User: The target is FKBP1A, the peptidyl-prolyl isomerase that binds FK506 and rapamycin, and the binder is a nanobody. Where do they meet?

Target sequence: MGVQVETITEGDGRTFPKKGQTVVVHYVGSLENGKKFDSSRDRNKPFKFIIGRCEVIRGWEEGVAQMSVGQRARLTCSPDFAYGATGHPGIIPPNATLTFDVELLRLE

Starting nanobody: EVQLVESGGGVVQPGRSLRLSCAASGFTLSGYAIHWVRQAPGKGLEWIGNIFLDLPPYYNPSLKSLVTISRDDSTNTLYLQMNSLRAEDTAIYYCAREDLNIGRRYIIFDYWGKGTLVTVSS

Co-folded model of the target and the binder:
């Protein structure tokens, strides 16, 4: 249960997100069966959020906080760290485990 | 440059059917999650349903038997078919584009149409 962070590409190992910072990422989200449901890379537009403000699912709050700038990692989020029993109607089914390929581009 | 324009509203008698249209420009509908939402006089917003990529449309359970959402990719137009209309279906009907970033906790709409008024009156 929770979030697993598996490094794909090492970051700088020094620059980690702090609460209140704007985090800039690229990501690809997939269901457990590998089906892609969203990609900021396909939109060619990085996603920004303020870490520590519950703007994103818990798996991202906790998982991205463990990443350093430049790191690309696979985040595997259990349902309770993602969208739980509710899901995201029409997009993510109830009780889905989600996998994200996340690259931490920069902090602002 | 991004626009959503609803049409097809008007005055209809109870029990009749009505099809609303949402014409999109400045982006391709099939690449986004697009929603129908309505607001009855003096009430808050009520979500009707959405359509996303090649997935079947998903509906508010309380309205599922009364509505059908479809999309025509050749004309970049979204439709809402409503059947057996009742006075309580009187509302302004909007189509709205979701700013889909699936790490995000909340559904956020970045573009809305102006709405089309449906009045169900005898």
């Amino acid at each position: 249960m929770g979030v697993q962070v598996e490094t794909i590409t090492e970051g700088d190992g020094r620059t980690f997100p702090k609460k209140g910072q704007t985090v800039v990422v690229h990501y690809v989200g997939s269901l457990e069966n590998g089906k892609k449901f969203d990609s900021s890379r396909d939109r060619n537009k990085p996603f920004k959020f303020i870490i520590g403000r519950c703007e994103v699912i818990r798996g991202w709050e906790e998982g991205v906080a463990q990443m350093s700038v430049g790191q690309r990692a696979r985040l595997t989020c259990s349902p309770d760290f993602a969208y739980g029993a509710t899901g995201h109607p029409g997009i993510i089914p109830p009780n889905a485990t989600l996998t994200f390929d996340v690259e931490l581009l920069r902090l602002e | 440059e991004v626009q959503l324009v609803e049409s097809g509203g008007g005055v209809v008698q109870p029990g009749r059917s009505l099809r609303l249209s949402c014409a999109a420009s400045g982006f391709t509908l099939s690449g986004y999650a697009i929603h129908w939402v309505r607001q009855a006089p003096g009430k808050g917003l009520e979500w009707i349903g959405n359509i996303f990529l090649d997935l079947p449309p998903y509906y508010n359970p309380s309205l599922k038997s009364l509505v059908t959402i479809s999309r025509d990719d050749s004309t970049n137009t979204l439709y809402l078919q409503m059947n057996s209309l009742r006075a309580e279906d009187t509302a302004i009907y909007y189509c709205a584009r979701e700013d889909l970033n699936i790490g995000r906790r909340y559904i956020i709409f970045d573009y809305w149409g102006k709405g089309t008024l449906v009045t169900v009156s005898s």

Expert: The site is a pocket lined by the target's Tyr27, Phe37, Asp38, Phe47, Val56, Ile57, Trp60, Tyr83 and Phe100. The nanobody's CDR3 reaches inside, while CDR2 lies along the rim, by the target loop from His88 to Ile92. Numbering is sequential along each chain, not by an antibody scheme. All structures and changes in binding here are computed, with none measured.

User: What happens on changing the nanobody's tyrosine 58 to glutamine?

Expert: Predicted binding is reduced. In CDR2, Tyr58 rests against the target's Pro89 and Gly90, whereas glutamine cannot be placed reliably. Aromatic rings sit well against proline, so losing that flat face probably matters.

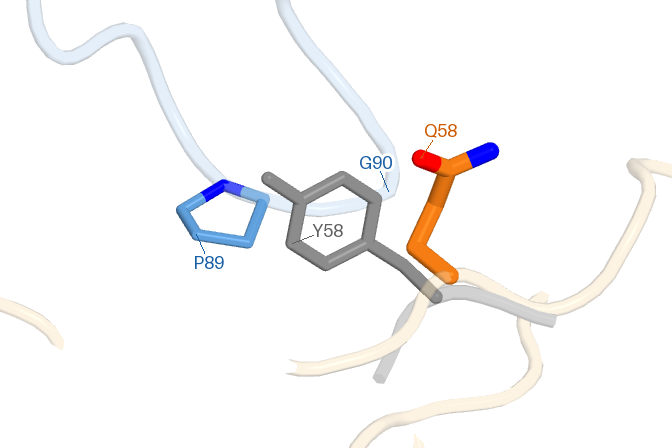
Tyrosine 58 to glutamine near Pro89 and Gly90, with the old side chain gray, the new one orange and target residues blue. In every panel, a dashed line is a polar contact in that particular model; the discussion ignores those that don't recur across predictions.

User: And phenylalanine 52 to tyrosine, also in CDR2?

Expert: Predicted affinity rises, and this mutant becomes the working design. The ring keeps its contact with the target's Ile91, and now also meets Phe37 and hydrogen-bonds to its backbone. The hydroxyl seems to add a polar anchor without sacrificing packing.

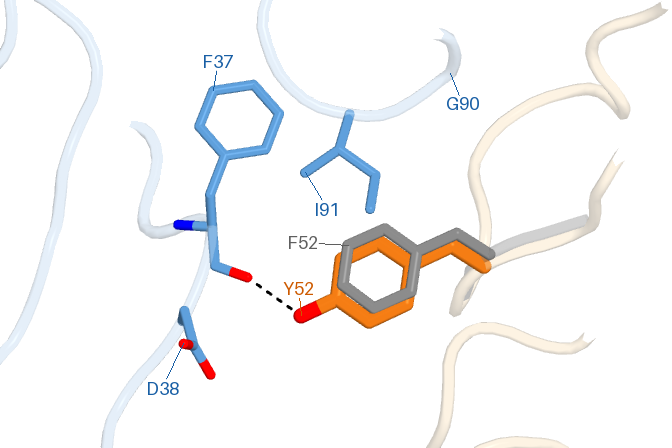
Phenylalanine 52 to tyrosine, with the target's Phe37 and Ile91.

User: What about leucine 100 to phenylalanine in CDR3?

Expert: The mutation is predicted to be deleterious. Both side chains touch the target's Asp38 and Ile91. Phenylalanine also reaches His88, but its backbone hydrogen bond to Arg43 goes, and the binder's Ile102 loses touch with His88. The larger ring may displace the loop.

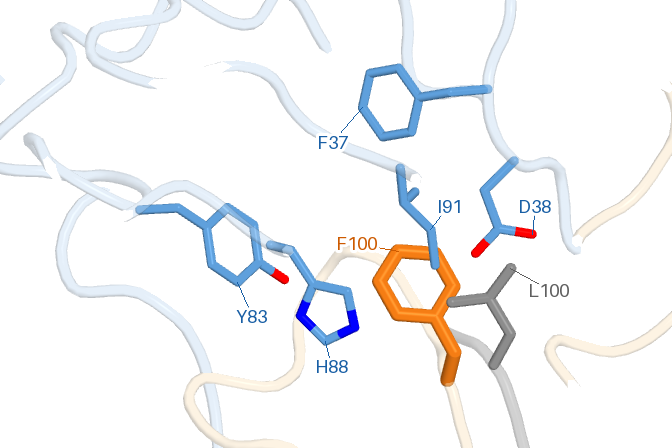
Leucine 100 to phenylalanine, with the target's Asp38, His88 and Ile91.

User: How does isoleucine 102 to arginine fare?

Expert: Predicted affinity falls sharply. Ile102 nestles among the target's Tyr83, His88, Ile91, Ile92 and Phe100, with its backbone bonded to Tyr27 and Asp38. Arginine's position is uncertain, and a long, charged side chain probably suits this largely hydrophobic recess poorly.

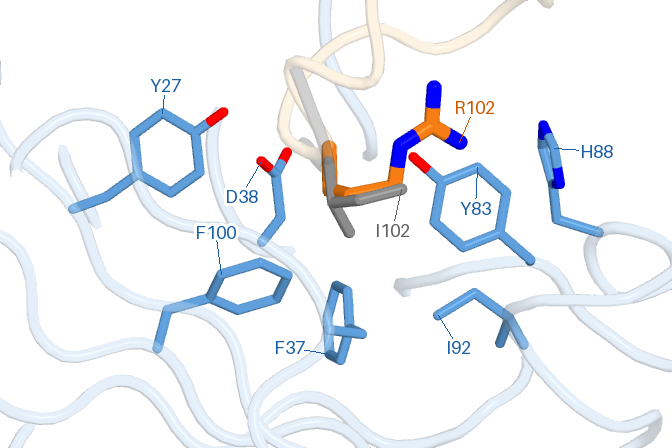
Isoleucine 102 to arginine, with the target's Tyr83, His88, Ile92 and Phe100.

User: And its neighbor, glycine 103 to isoleucine?

Expert: This is predicted to stabilize the complex, and it joins Tyr52 in the working design. The backbone still hydrogen-bonds to the target's Ile57 and Tyr83, while the new side chain reaches Phe47, Val56, Trp60 and Phe100. Filling that hydrophobic space apparently outweighs the contacts that the binder's Leu100 gives up.

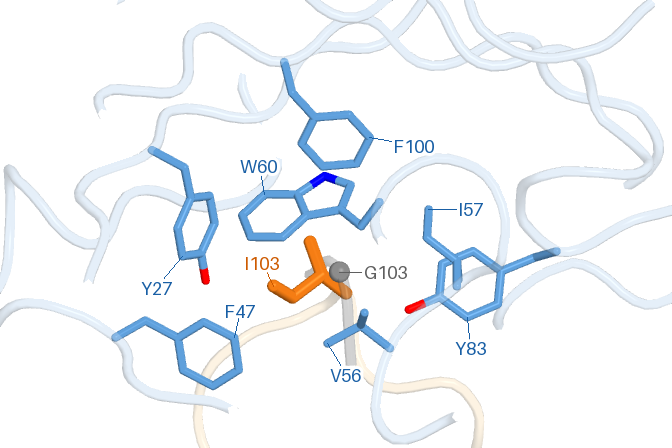
Glycine 103 to isoleucine, with the target's Phe47, Val56, Trp60 and Phe100.

User: What does asparagine 50 to valine do in CDR2?

Expert: Predicted affinity falls. Asn50 hydrogen-bonds to the backbone of the target's Pro89, which valine's side chain cannot do. Valine only grazes that loop, and the binder's Trp47 also loses contact with Pro89, so little seems to replace the bond.

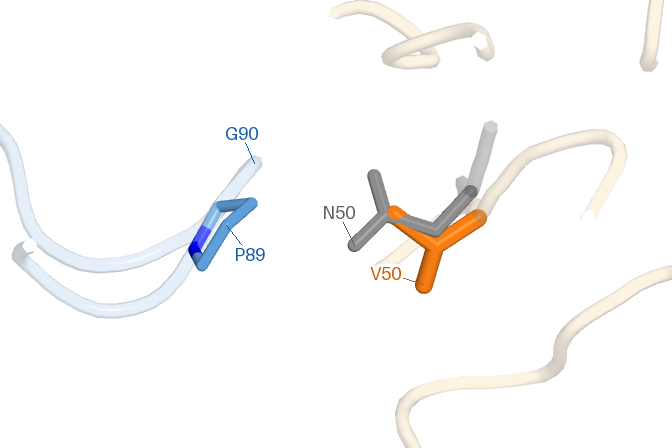
Asparagine 50 to valine, with the target's Pro89 and Gly90.

User: What about arginine 105 to glutamate in CDR3?

Expert: Predicted binding is greatly reduced. Arg105 lies along the target's Cys54 and Val56 and hydrogen-bonds to the backbones of Glu55 and Val56. Glutamate has no reliable placement. Repulsion from Glu55 is one possible reason, alongside the loss of arginine's reach.

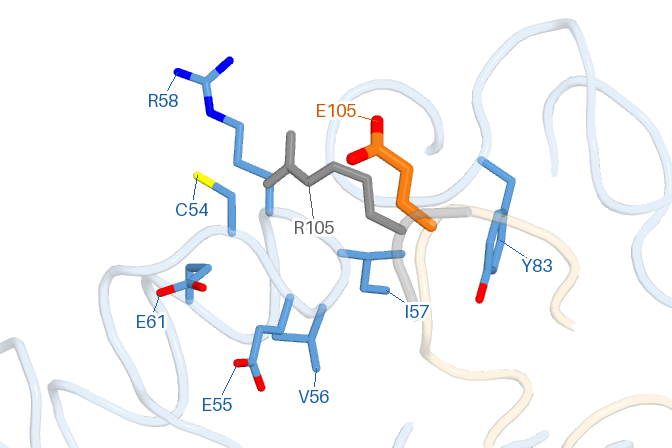
Arginine 105 to glutamate, with the target's Cys54, Glu55 and Val56.

User: And isoleucine 107 to arginine, further along CDR3?

Expert: It is predicted to destabilize the complex. Arginine retains isoleucine's contact with the target's His88 and adds hydrogen bonds to it and to the Pro89 backbone. Other polar contacts appear too, but the binder's Trp47 parts from Pro89, and its Ile102 from Phe37. The contacts do not clearly explain the result, though the lost packing may contribute.

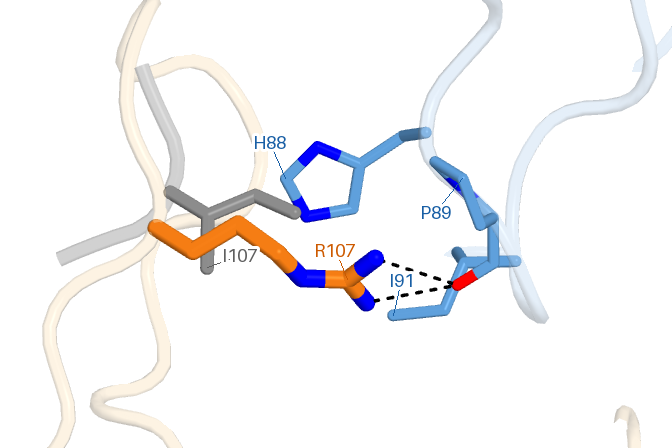
Isoleucine 107 to arginine, with the target's His88 and Pro89.

User: How about aspartate 54 to tyrosine in CDR2?

Expert: The mutation is predicted to be strongly deleterious. Neither residue makes a consistent contact with the target in this comparison, so the contacts leave the drop unexplained.

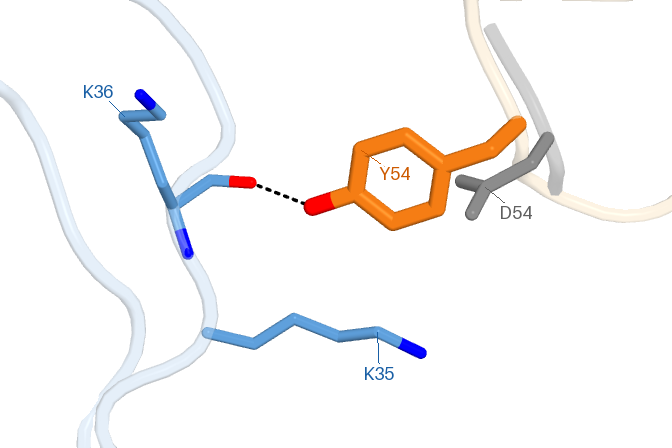
Aspartate 54 to tyrosine, with the target's Lys35 and Lys36.

User: What if a mutant combines leucine 53 to arginine, leucine 55 to phenylalanine and isoleucine 103 to glycine?

Expert: Predicted binding is greatly improved, and the working design takes all three mutations. Both CDR2 leucines only skim the target. Arg53 instead hydrogen-bonds to the backbones of the target's Lys36 and Phe37, while Phe55 settles against Lys35, Phe37 and Ile91. The binder's Asp54 gains a salt bridge to Lys35.

Gly103 gives up the pocket contacts of isoleucine but keeps its backbone bonds, and Leu100 regains its hold on the target's Asp38 and its hydrogen bond to Arg43. A closer fit along the rim plausibly helps, but no mutation can be credited alone, and the return to glycine need not be favorable in itself.

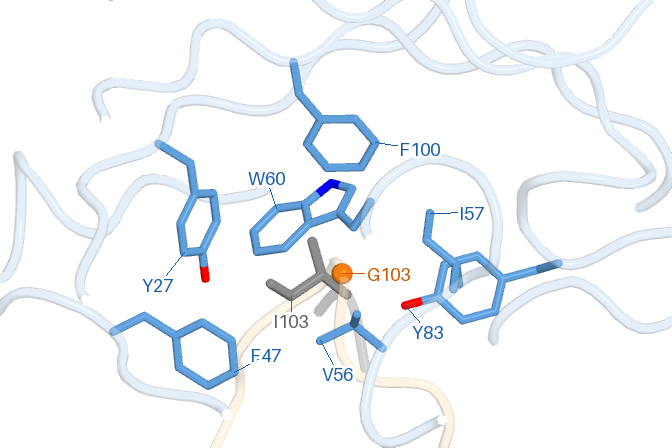
Isoleucine 103 to glycine, with the target's Phe47, Val56, Ile57 and Trp60.

User: What about alanine 33 to methionine, isoleucine 102 to glycine and arginine 105 to phenylalanine together?

Expert: Predicted affinity falls steeply. Met33 in CDR1 reaches the target's His88 and Ile91, where alanine only brushes Ile91. However, Gly102 retains just a backbone bond to Tyr27, and Phe105 keeps its backbone bond to Glu55 while losing Cys54 and Val56. The emptied recess is a likely cost, though the effects cannot be separated.

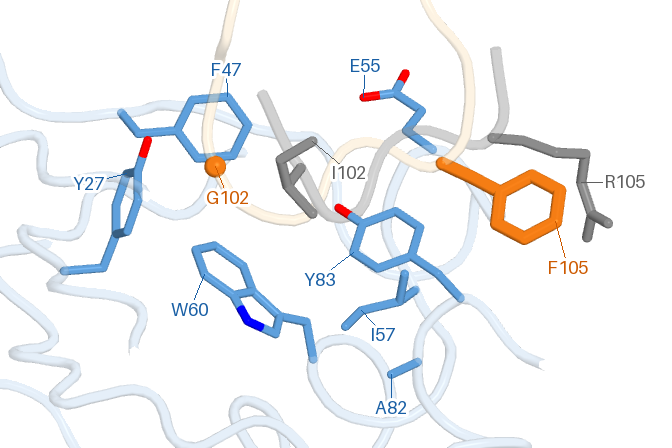
Isoleucine 102 to glycine and arginine 105 to phenylalanine, with the old binder overlaid on the new pose near the target's Tyr27, Glu55 and Tyr83.

User: And glutamate 98 to tyrosine?

Expert: This is predicted to destabilize the complex severely. Near the start of CDR3, Glu98 hydrogen-bonds to the target's His88, whereas tyrosine's placement is unresolved. A bulky ring probably cannot reproduce the carboxylate's approach to the histidine.

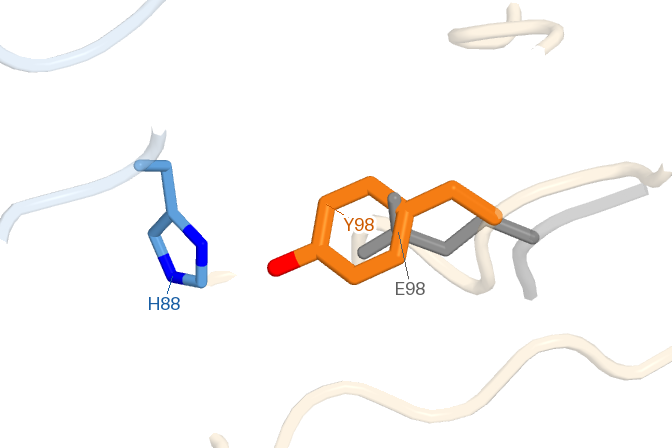
Glutamate 98 to tyrosine, with the target's His88.

User: How do arginine 53 to glycine, isoleucine 102 to leucine and arginine 105 to lysine fare together?

Expert: Predicted binding is much reduced. Gly53 loses the bonds to the target's Lys36 and Phe37. Leu102 keeps its backbone bonds and gains Ile91, but no longer meets Tyr83 or Phe100, while Lys105 holds Glu55 and Val56 without Cys54. Even the conservative mutations alter the fit, although their share of the loss is unknown.

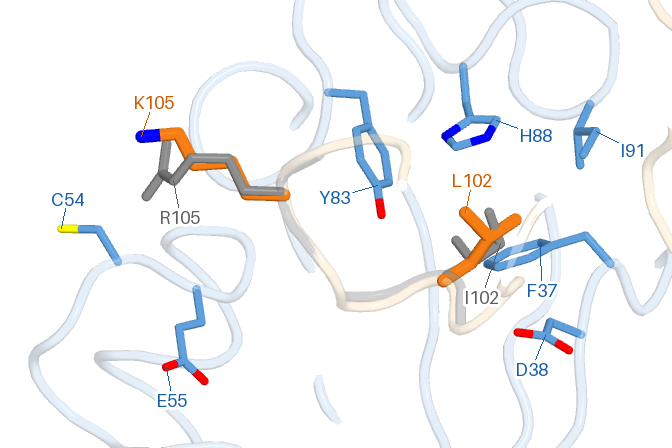
Isoleucine 102 to leucine and arginine 105 to lysine, with the target's Phe37, Cys54, Glu55 and Tyr83.

User: What about asparagine 50 to arginine, arginine 105 to glutamate and isoleucine 107 to methionine?

Expert: The combination is predicted to be highly deleterious. Arg50 preserves the bond to the target's Pro89 and adds contact with Ile91. But Glu105 lets go of the stretch from Cys54 to Val56, and Met107 of His88. Glu105 alone greatly reduces predicted binding in an earlier design, making it a likely contributor here.

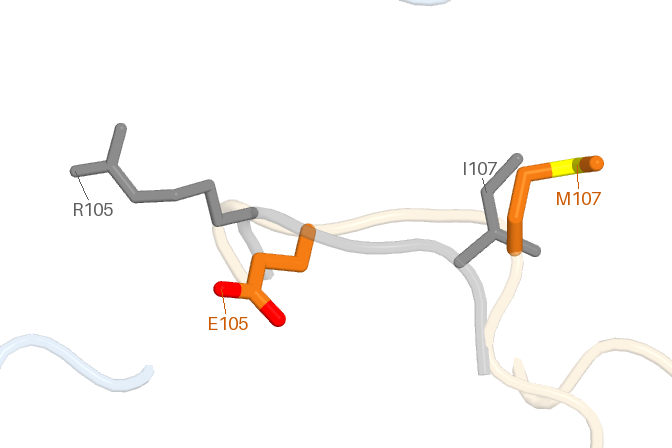
Arginine 105 to glutamate and isoleucine 107 to methionine, with the old binder overlaid on the new pose and no target residue near enough to draw.

User: And phenylalanine 55 to leucine with isoleucine 102 to leucine and arginine 105 to glycine?

Expert: There is a large fall in predicted affinity. Leu55 only brushes the rim that phenylalanine covers. Leu102 still touches the target's Phe37 and Asp38 but loses His88, Ile92 and Phe100, and Gly105 leaves Cys54, Glu55 and Val56. Several areas loosen at once, so the cause cannot be narrowed to one.

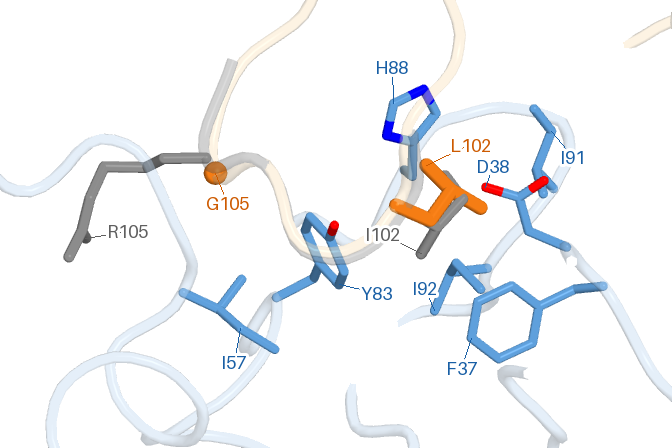
Isoleucine 102 to leucine and arginine 105 to glycine, with the target's Phe37, Asp38, Tyr83 and His88.

User: What does arginine 105 to methionine do alone?

Expert: Predicted binding is reduced. Methionine keeps the backbone bond to the target's Glu55 and the contact with Val56, but loses Cys54. It seems to mimic arginine's hydrocarbon stem, which suggests that the extra reach or positive charge also matters.

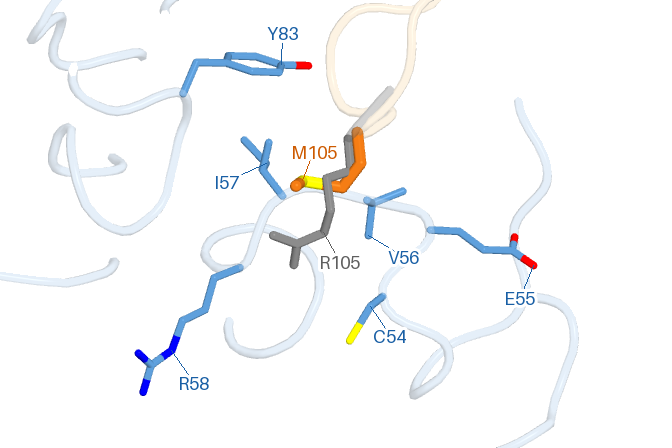
Arginine 105 to methionine, with the target's Cys54, Glu55 and Val56.

User: And phenylalanine 55 to alanine?

Expert: Predicted affinity falls a long way. The ring's contacts with the target's Lys35, Phe37 and Ile91 give way to a glancing touch on Gly90. The binder's Arg53 also loses its bond to Lys36, and Asp54 its salt bridge to Lys35. Phe55 thus appears both to cover the rim and to position its neighbors.

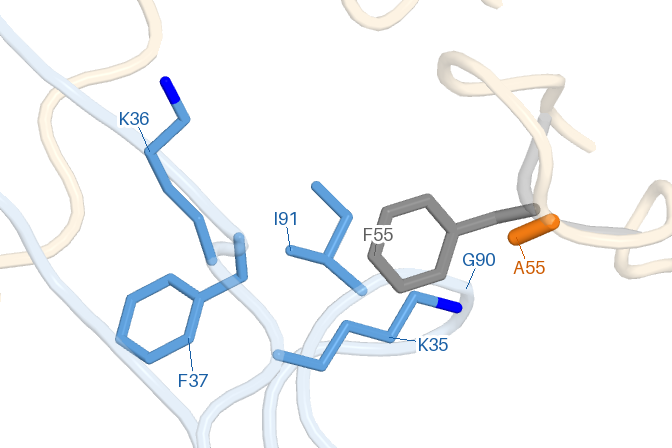
Phenylalanine 55 to alanine, with the target's Lys35, Phe37, Gly90 and Ile91.

User: What about glycine 103 to phenylalanine?

Expert: It is predicted to destabilize the complex greatly. The ring reaches the target's Tyr27, Phe47, Val56 and Trp60, but the backbone bond to Tyr83 disappears. So do the bonds from the binder's Leu100 to Arg43 and from Asn101 to Tyr27 and Arg43. Since isoleucine is accommodated in an earlier design, the ring's size and shape may be what disturbs the loop.

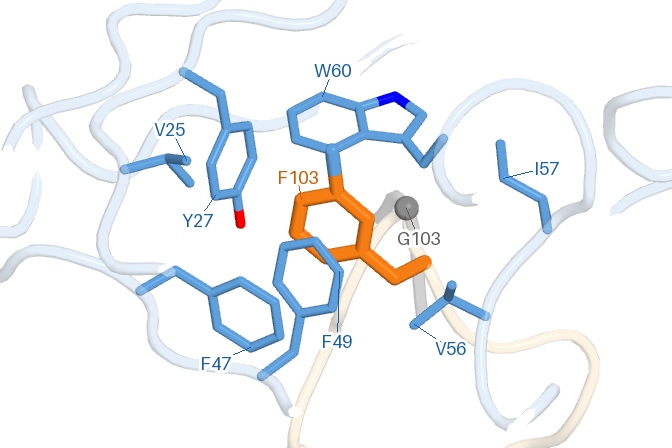
Glycine 103 to phenylalanine, with the target's Tyr27, Phe47, Val56 and Trp60.

User: How about asparagine 101 to aspartate, isoleucine 102 to alanine and isoleucine 107 to valine?

Expert: Predicted binding is sharply reduced. Asp101 turns a hydrogen bond with the target's Arg43 into a salt bridge, but sits close to the similarly charged Asp38. Ala102 no longer reaches His88 or Ile92, and Val107 scarcely meets His88. Repulsion and lost packing could both contribute.

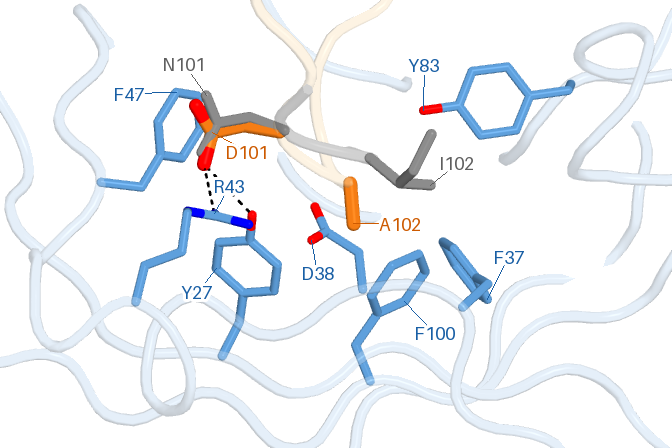
Isoleucine 102 to alanine and asparagine 101 to aspartate, with the target's Tyr27, Asp38, Arg43 and Phe100.

User: Which design comes out best overall?

Expert: The working design, which differs from the start by phenylalanine 52 to tyrosine, leucine 53 to arginine and leucine 55 to phenylalanine. Its predicted binding is greatly improved over the start, and its interface is modelled with confidence.

Its sequence: EVQLVESGGGVVQPGRSLRLSCAASGFTLSGYAIHWVRQAPGKGLEWIGNIYRDFPPYYNPSLKSLVTISRDDSTNTLYLQMNSLRAEDTAIYYCAREDLNIGRRYIIFDYWGKGTLVTVSS

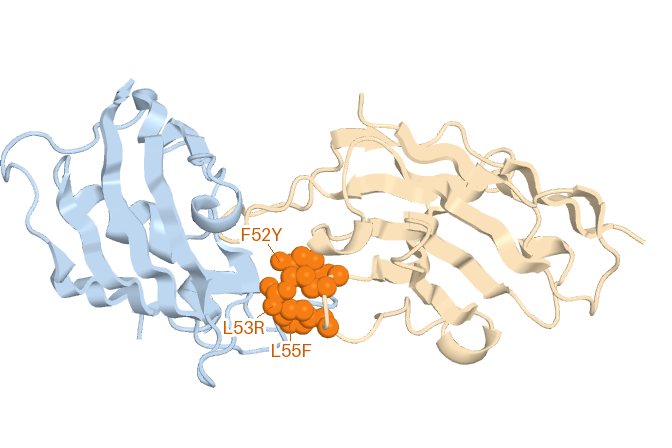
The whole final complex, with the target pale blue, the binder pale orange and side chains that differ from the start as orange spheres.

User: What does this target want from a binder?

Expert: The predictions favor a CDR3 that fits the pocket while keeping its backbone hydrogen bonds. That means isoleucine at 102 for the hydrophobic recess, and glycine at 103, or isoleucine, which is predicted to be beneficial there in an earlier design. They also favor a long, positive arginine at 105, leucine at 100, and Glu98 and Ile107 against the target's His88.

Along the rim, they favor aromatic CDR2 residues, namely Tyr52, Phe55 and Tyr58. Around these, Asn50 and Arg53 bond to the target's backbone and Asp54 pairs with its Lys35.

They disfavor arginine at 102 or 107, glutamate at 105, aromatic rings at 54, 98, 100 or 103, valine at 50, and removing the rings at 55 or 58. Added contacts seem most useful when the existing hydrogen bonds and packing largely survive.